The surface this nanobody covers belongs to a bacterial ACT domain-containing protein. It is built mostly from beta strands, with loops and parts of helices filling out the site, and it mixes exposed hydrophobic side chains with polar and charged ones. Structures and outcomes here are all computed rather than measured, so read every effect on binding as a prediction.

Target sequence: MVAKQLSIFLENKSGRLTEVTEVLAKEGVNLSALCIAENADFGILRGIVSEPDKAYKALKDNHFAVNVTDVVGISCPNIPGSLSKVLRFLSDEGVFIEYMYSFANGNTANVIIRPNDMENCIRVLTEKKVDLLAASDLYKL

Starting nanobody: EVQLVESGGGLVQTGDSLRLSCAASGSGSSIFLMAWFRQAPGKQRELVARVDDDGSIKYADFAKVRFTISRDTAKQTVYLQMSSLRPEDTAVYYCAVFDNDGAYWGQGTQVTVSS

In silico complex, binder last:
Amino acid sequence: MVAKQLSIFLENKSGRLTEVTEVLAKEGVNLSALCIAENADFGILRGIVSEPDKAYKALKDNHFAVNVTDVVGISCPNIPGSLSKVLRFLSDEGVFIEYMYSFANGNTANVIIRPNDMENCIRVLTEKKVDLLAASDLYKL
Amino acid sequence: EVQLVESGGGLVQTGDSLRLSCAASGSGSSIFLMAWFRQAPGKQRELVARVDDDGSIKYADFAKVRFTISRDTAKQTVYLQMSSLRPEDTAVYYCAVFDNDGAYWGQGTQVTVSS
């Protein structure tokens, strides 16, 4: 249910994202999903990788500021309204989403969620029978 | 939410030293990075220095010789010791912290270095 996401600080310099991907490639670590939160001052790369602990160590050894962040993944049909239904379940129960990102996989969409309250988020998703992804499944995407 | 309290700015003369301080508090998760940024008039905000949760430090080129960043993890406080200050160091200095949910900024503290 709870999965490990990498959160990587990127100085606002060209090539820093490329360097991250090269470090991961050298270690044989696949990047299953990512997003970048960026402004003029810096970027934060958020990623799901095949081997989170290995990636964390490799990035630290290469002098990146990196953290491991708890997230939850869901699967929903890749059709209009399916995601909004889930988001309404969460908002009705007072669960705030700090951020989220998604990617399609054929007829389904995988959605990575960082909530303000992980326990309450998982409770609501479970009660509403939302398809919660196992962490191991997220790492294999 | 993380709350940041910055202090230590002011008006000084060329050659003086200043020590900036920023204390983080709140119910947030662990802070993995604390940093100082600065913004001179008419310029983009730029990183001065950062310190990770394991004590690793990185400086901007202009800061390597004259500035020292340090962190007191028990107090969740980051410091910037600035020495041999020059008029081009005149800027608003911002504390920034990064946790599992994102980035948080202080209100900024003015540093003005006169000739």
């Amino acid at each position: 249910m709870v999965a490990k996401q990498l959160s990587i600080f990127l100085e606002n310099k060209s090539g820093r994202l490329t360097e991250v991907t090269e470090v991961l490639a050298k270690e044989g670590v696949n990047l299953s999903a990512l997003c970048i939160a960026e402004n003029a001052d810096f970027g934060i790369l958020r990623g799901i990788v095949s081997e989170p602990d290995k990636a964390y160590k490799a990035l630290k050894d290469n002098h990146f500021a990196v953290n491991v962040t708890d997230v939850v993944g869901i699967s929903c049909p890749n059709i209009p309204g399916s995601l909004s239904k889930v988001l309404r379940f969460l908002s009705d129960e007072g669960v705030f989403i700090e951020y989220m990102y998604s990617f399609a996989n054929g007829n389904t969409a995988n959605v990575i969620i960082r909530p303000n309250d992980m326990e309450n988020c998982i409770r609501v998703l479970t009660e509403k029978k939302v398809d919660l992804l196992a962490a191991s499944d997220l790492y294999k995407l | 939410e993380v709350q940041l309290v910055e202090s230590g700015g002011g008006l000084v003369q060329t050659g003086d030293s200043l020590r900036l301080s920023c204390a983080a508090s709140g119910s947030g998760s662990s802070i993995f990075l604390m940093a100082w940024f600065r913004q001179a008039p008419g310029k983009q905000r730029e990183l001065v220095a950062r310190v990770d949760d394991d004590g690793s430090i990185k400086y901007a080129d202009f800061a390597k010789v004259r500035f020292t960043i340090s962190r007191d993890t028990a107090k969740q406080t980051v410091y910037l010791q600035m020495s041999s200050l020059r008029p081009e160091d005149t800027a608003v200095y911002y504390c920034a912290v990064f946790d599992n949910d994102g980035a948080y900024w202080g209100q900024g503290t003015q540093v003005t270095v006169s000739s």

Residues are numbered sequentially along each chain, with no antibody numbering scheme. The target offers a hydrophobic patch of F9, F42 and I44, a stretch from A65 to T69, and charges that include E11, D41, K60, E98 and R114. The nanobody meets these with its three CDR loops and part of its framework. Each candidate is made from the best design so far, called the template, and compared with it.

## Candidate 1: D101->E

The binder's D101, in CDR3, forms a salt bridge with the target's R114 while lying against the like-charged E98. Glutamate keeps the charge and adds a methylene group.

Predicted binding is weaker, and the starting design remains the template. E101 still pairs with R114 and touches E98, and its charge no longer sits close to that of E98, so the contacts do not explain the loss. One possibility is that the longer side chain pays more to hold still for the same salt bridge.

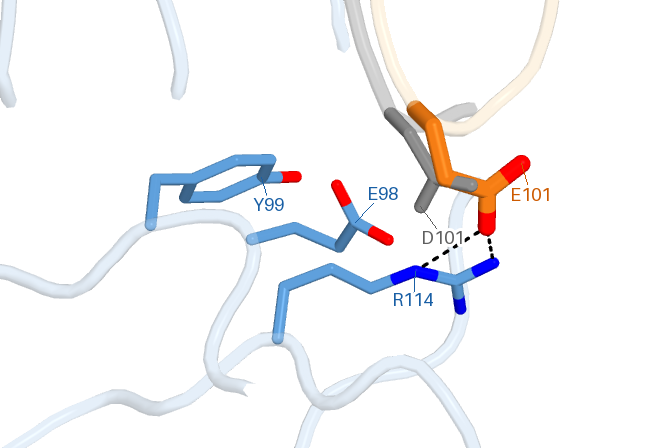
D101->E beside the target's E98, Y99 and R114, with the old side chain in gray, the new one in orange and target residues in blue. Throughout, dashed lines are the polar contacts of just the one model drawn; the text counts only contacts that most of the models share.

## Candidate 2: L33->Y

In CDR1, the binder's L33 rests on the target's F9 and A65. Tyrosine puts a larger, rigid ring in its place.

The modelled interface deteriorates sharply, so leucine stays. Y33 touches the same target residues, but its neighbors rearrange. The binder's F37 reaches F9, while R50 loses F9, D52 loses A65 and F98 loses F42. The ring probably crowds a space that leucine already fills well.

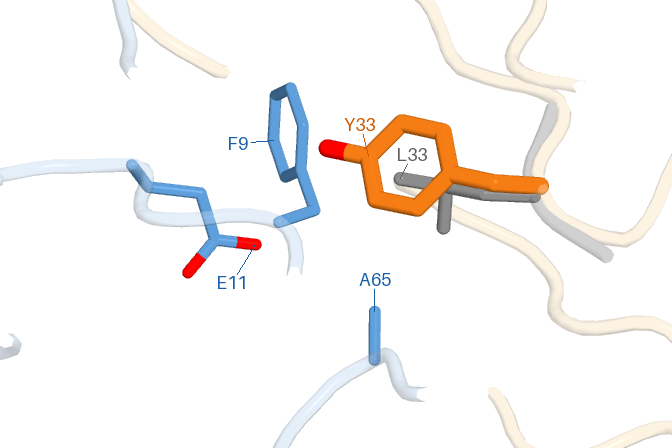
L33->Y with the target's F9, E11 and A65.

## Candidate 3: F32->L

Next door in CDR1, the binder's F32 lies against the target's V66 and N67. Leucine is also hydrophobic, but smaller and not aromatic.

The result is a large predicted loss, and the change is dropped. L32 keeps V66 and N67 and adds F9 and A65, yet the binder's L33 comes away from A65 and its D52 loses a salt bridge with the target's K60. Touching more residues need not mean fitting better. A flat ring may support the surrounding contacts in a way leucine cannot.

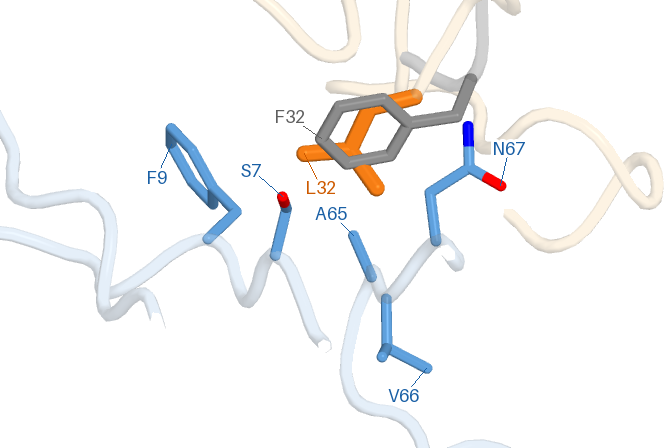
F32->L among the target's S7, F9, A65, V66 and N67.

## Candidate 4: F32->I

The same phenylalanine, with its contacts to the target's V66 and N67, now becomes isoleucine, which branches close to the backbone.

This candidate scores far below the template and is set aside. I32 touches the target's S7, A65 and N67 but lets go of V66. Once again L33 loses A65 and D52 loses its bridge to K60. Seeing the same disruption with both aliphatic side chains suggests that ring shape or size matters here beyond hydrophobicity alone.

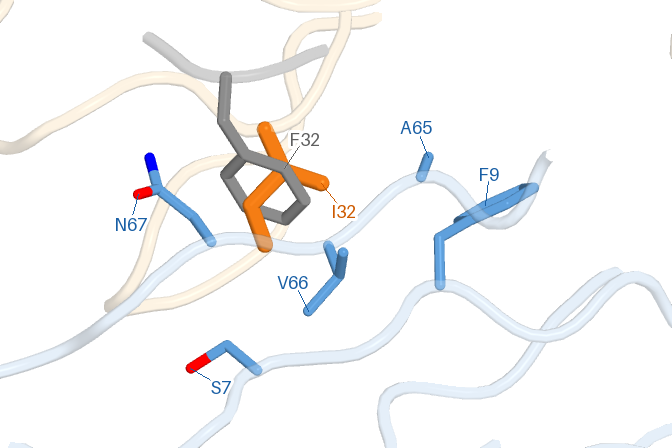
F32->I shown against the target's S7, F9, A65, V66 and N67.

## Candidate 5: N100->V

The binder's N100, in CDR3, hydrogen bonds to the target's N67 and T69, leans on T69, and makes a backbone hydrogen bond with Y99. Valine is similar in size but nonpolar.

The modelled interface deteriorates, and asparagine is retained. V100 still touches N67 and T69, but all the hydrogen bonds at this position are gone. Elsewhere the binder's L47 gains contact with E11 and R50 with A65, while L33 loses A65, D53 loses its salt bridge to K60 and F98 loses I44. The likely cost is covering polar target groups without giving them a partner.

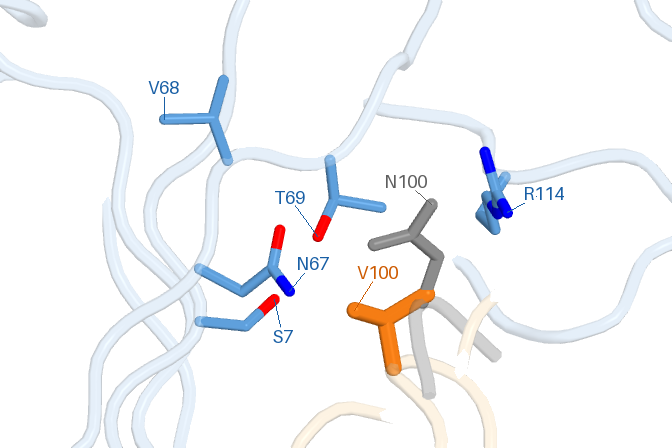
N100->V near the target's S7, N67, V68, T69 and R114.

## Candidate 6: F98->L

The binder's F98, also in CDR3, sits on the hydrophobic patch formed by the target's F9, F42 and I44. The change trades its ring for leucine.

Predicted binding is essentially unchanged, so the template keeps F98. L98 reaches the same residues, and a good-sized nonpolar side chain appears to be enough here. The very substitution that is costly at position 32 is tolerated at 98.

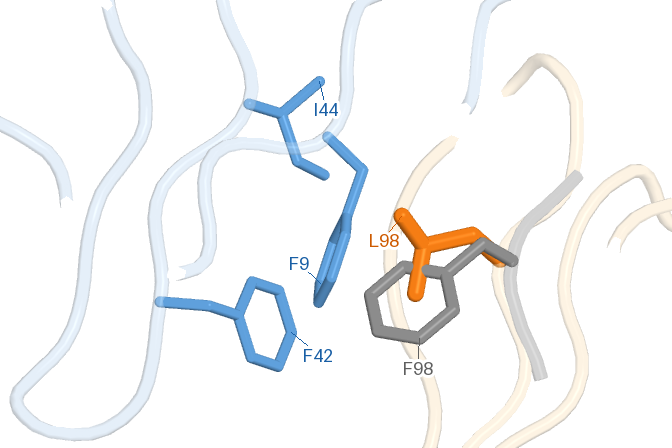
F98->L over the target's F9, F42 and I44.

## Candidate 7: D54->Y

In CDR2, the binder's D52, D53 and D54 all form salt bridges with K60, on a target helix. This change replaces the last of them with an uncharged aromatic residue.

Predicted binding is stronger, and the Y54 design becomes the template. The tyrosine lies against K60, the binder's S56 gains a hydrogen bond to the target's H63, and R50 loses touch with F9. The new contacts could help, but so could thinning out a cluster of negative charges that share a single lysine.

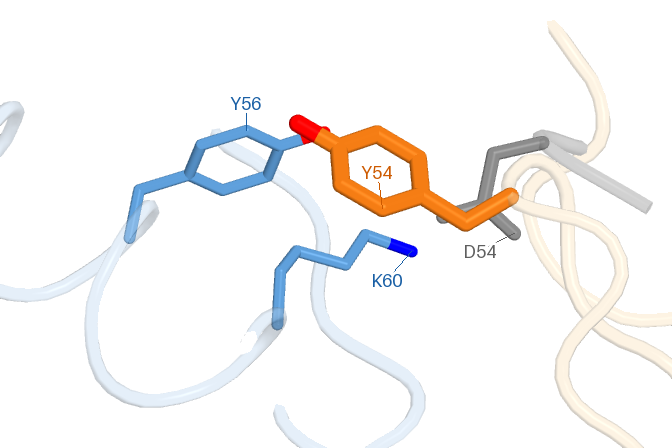
D54->Y next to the target's Y56 and K60.

## Candidate 8: A103->V

The binder's A103, in CDR3, touches the target's F42. Valine adds a little nonpolar bulk.

The candidate scores about level with the template and is not carried forward. V103 still reaches only F42, which the binder's framework residue F37 now touches too. The extra methyl groups seem to fit without finding much new surface.

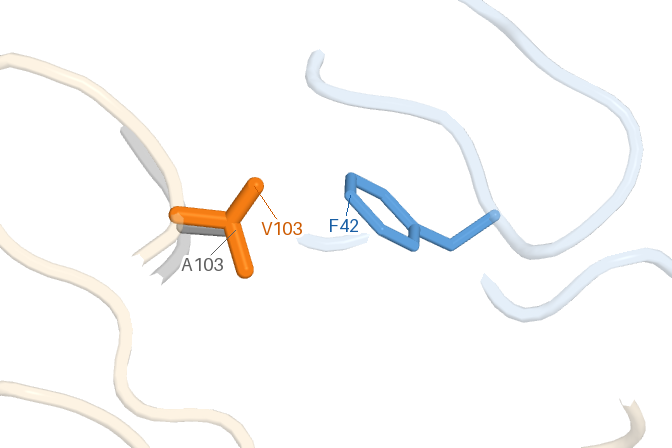
A103->V beside the target's F42.

## Candidate 9: A103->P

Here the same alanine, resting on the target's F42, gives way to proline, which restricts the backbone.

There is no clear predicted gain or loss, and the template stands. P103 keeps the F42 contact and the binder's F37 picks one up, while S56 loses its hydrogen bond to H63 and D101 moves off the target's E98. The loop apparently accepts proline, but its reach is much like that of alanine or valine.

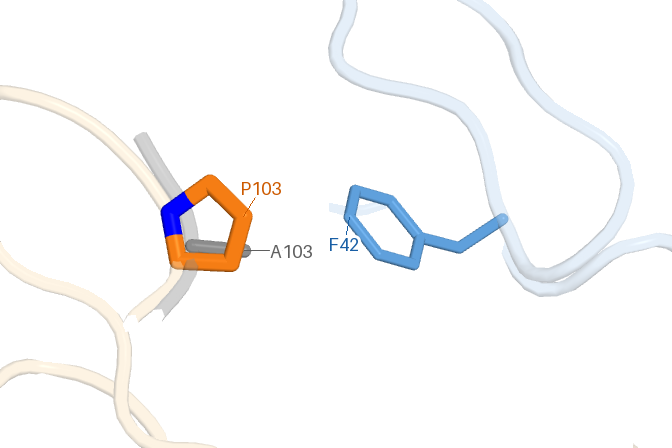
P103 from the A103->P change, with the target's F42.

## Candidate 10: Y54->S

The template's Y54 lies along the target's K60. Serine removes the ring and leaves the position uncharged.

The modelled interface holds about steady, and Y54 stays. S54 only grazes K60, and the hydrogen bond from the binder's S56 to H63 disappears. Since neither loss matters much, the earlier gain from D54->Y probably owes more to removing aspartate than to adding tyrosine.

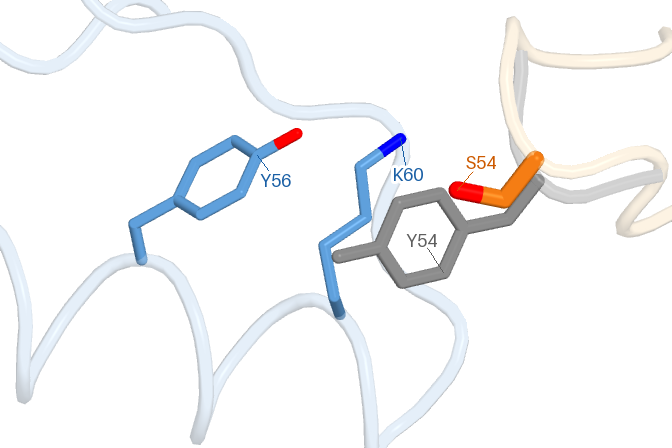
Y54->S near the target's Y56 and K60.

## Candidate 11: A103->W

The binder's A103, whose only contact is the target's F42, is replaced by tryptophan, the largest side chain.

This is a predicted gain, and W103 joins Y54 in the template. The indole spreads across the target's A37, F42 and I44. The binder's F37 also gains F42, while D52 loses A65 and S56 loses its bond to H63. Because the F37 contact also appears with valine and proline, the likelier explanation is tryptophan's reach over nonpolar surface that the smaller residues leave uncovered.

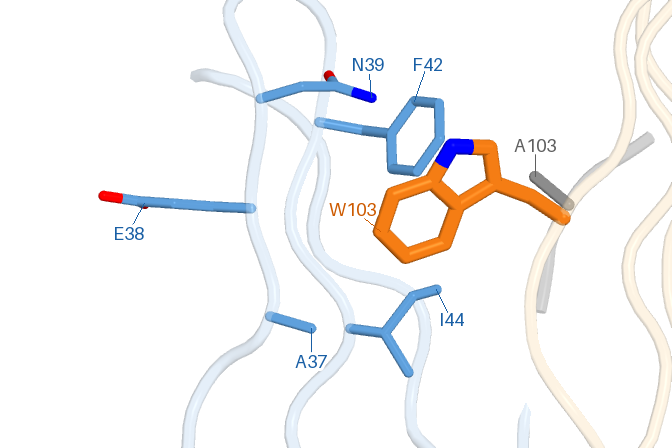
A103->W with the target's A37, E38, N39, F42 and I44.

## Candidate 12: G102->N

G102 sits between D101 and W103 in the binder's CDR3 and only brushes the target's R46. Asparagine gives it a small polar side chain.

Predicted binding is much weaker, so glycine remains. N102 makes only marginal contact with the target's E98. The binder's D52 regains A65, but within CDR3, F98 loses I44 and N100 loses its hydrogen bond to T69. Glycine may allow a backbone turn or a close approach that a side chain disturbs.

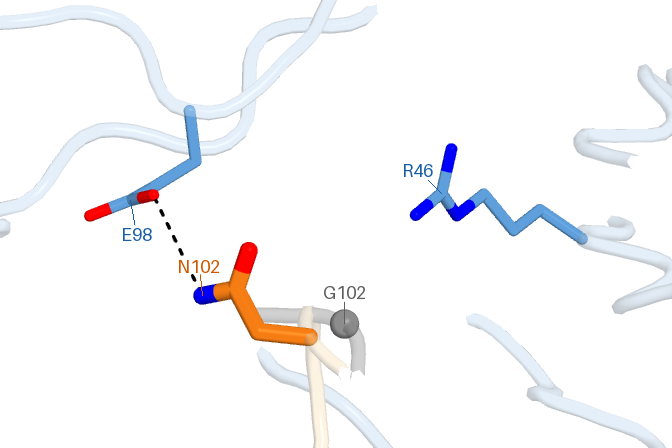
G102->N with the target's R46 and E98.

## Candidate 13: G102->R

The same glycine, in faint contact with the target's R46, now becomes a long, positively charged arginine.

The modelled interface deteriorates badly, and this change is also discarded. R102 forms a salt bridge with the target's E98, and the binder's D101 gains a hydrogen bond to S7 and a bridge to R46. Meanwhile L33 loses A65, and the framework's F37 and R45 no longer sit snugly against the target's D41, although the binder's E46 gains a backbone hydrogen bond there. As with asparagine, adding a side chain seems to upset the wider fit, and the new charge pairs do not compensate.

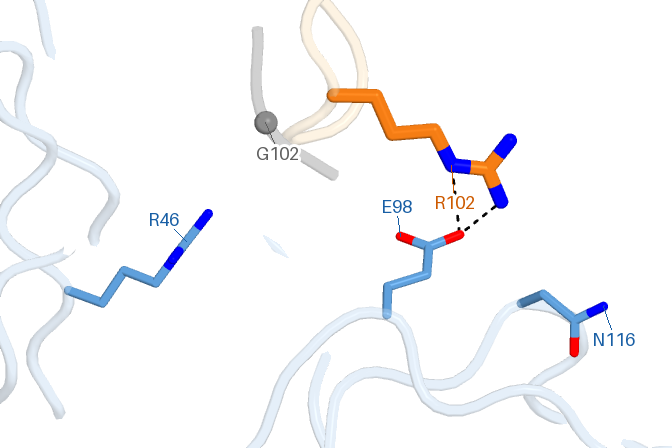
G102->R near the target's R46, E98 and N116.

## Candidate 14: F32->W

In the current template, the binder's F32 touches the target's A65, V66 and N67. Tryptophan offers a larger aromatic surface.

The modelled interface improves, and W32 enters the template. It keeps those contacts and extends to the target's S7, F9 and I44, while the binder's R50 gains A65. Unlike leucine and isoleucine, it also leaves the L33 contact with A65 and the D52 bridge to K60 intact. A broad ring seems well suited to spanning the hydrophobic patch and the stretch beside it.

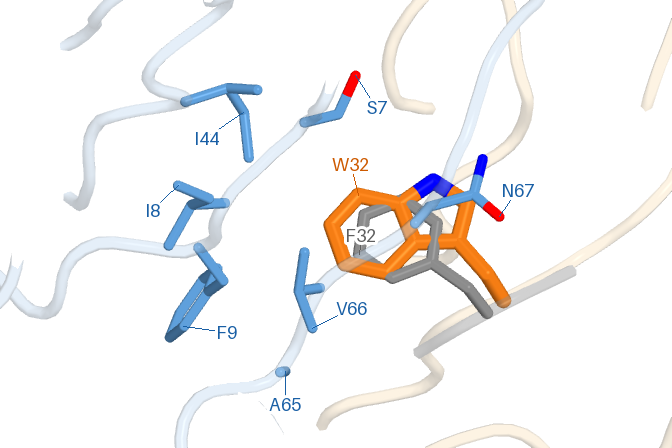
F32->W among the target's S7, I8, F9, I44, A65, V66 and N67.

## Candidate 15: W103->V

With W32 in place, the binder's W103 covers the target's A37, F42 and I44. The change shrinks it to valine.

The candidate scores below the template, so W103 is kept. V103 touches only F42, and the binder's R50 loses F9 and A65. This agrees with the earlier results at 103 and suggests that W32 does not make the second tryptophan redundant.

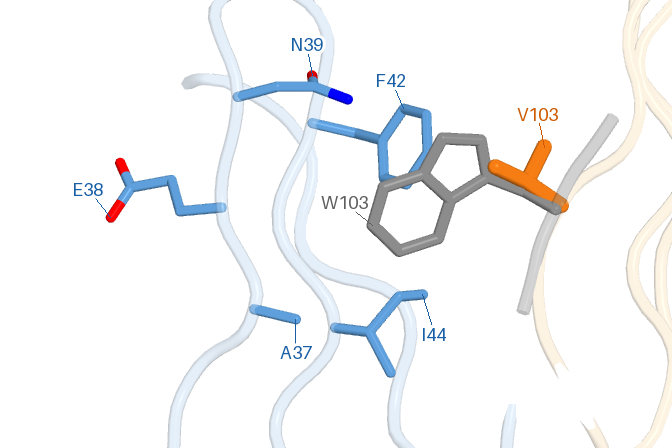
W103->V with the target's A37, E38, N39, F42 and I44.

## The resulting design

The best design overall carries F32->W/D54->Y/A103->W. Its predicted binding is much stronger than that of the starting nanobody, and its interface is modelled with confidence.

Final sequence: EVQLVESGGGLVQTGDSLRLSCAASGSGSSIWLMAWFRQAPGKQRELVARVDDYGSIKYADFAKVRFTISRDTAKQTVYLQMSSLRPEDTAVYYCAVFDNDGWYWGQGTQVTVSS

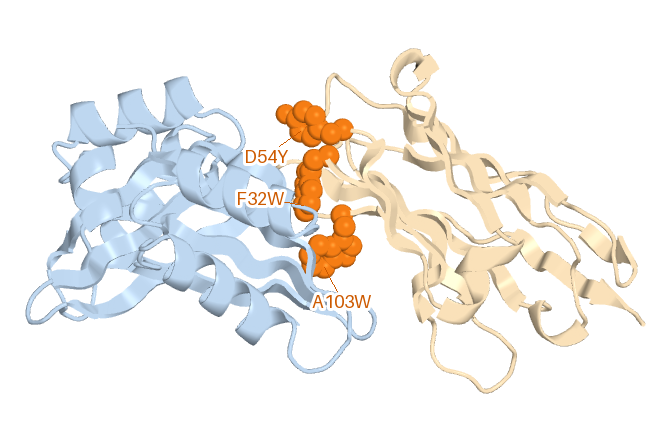
The whole final complex, with the target in pale blue, the binder in pale orange and the side chains that differ from the start as orange spheres.

## What this target wants

The predictions favor broad coverage of the target's F9, F42 and I44 and the surface around them. Tryptophans at binder positions 32 and 103 provide it from CDR1 and CDR3, and the smaller residues tried do less well at both. Bulk does not help everywhere: position 33 prefers leucine to tyrosine, and 98 takes phenylalanine or leucine about equally.

In CDR3, the predictions also favor a hydrogen-bonding asparagine at 100 for the target's N67, aspartate over glutamate at 101 for R114, and glycine at 102. Near the target's K60, an uncharged residue appears to suit position 54, while D52 keeps a salt bridge. The binder's R50 and K58 pair with E11, and its framework residues F37, R45 and W105 gather around D41 and F42, though none of these is varied here.

The changes to avoid, going by the models, are leucine or isoleucine at 32, tyrosine at 33, a nonpolar residue at 100 and added side chains at 102. Several of these make attractive new contacts, yet they unsettle others across the interface and end in a predicted loss.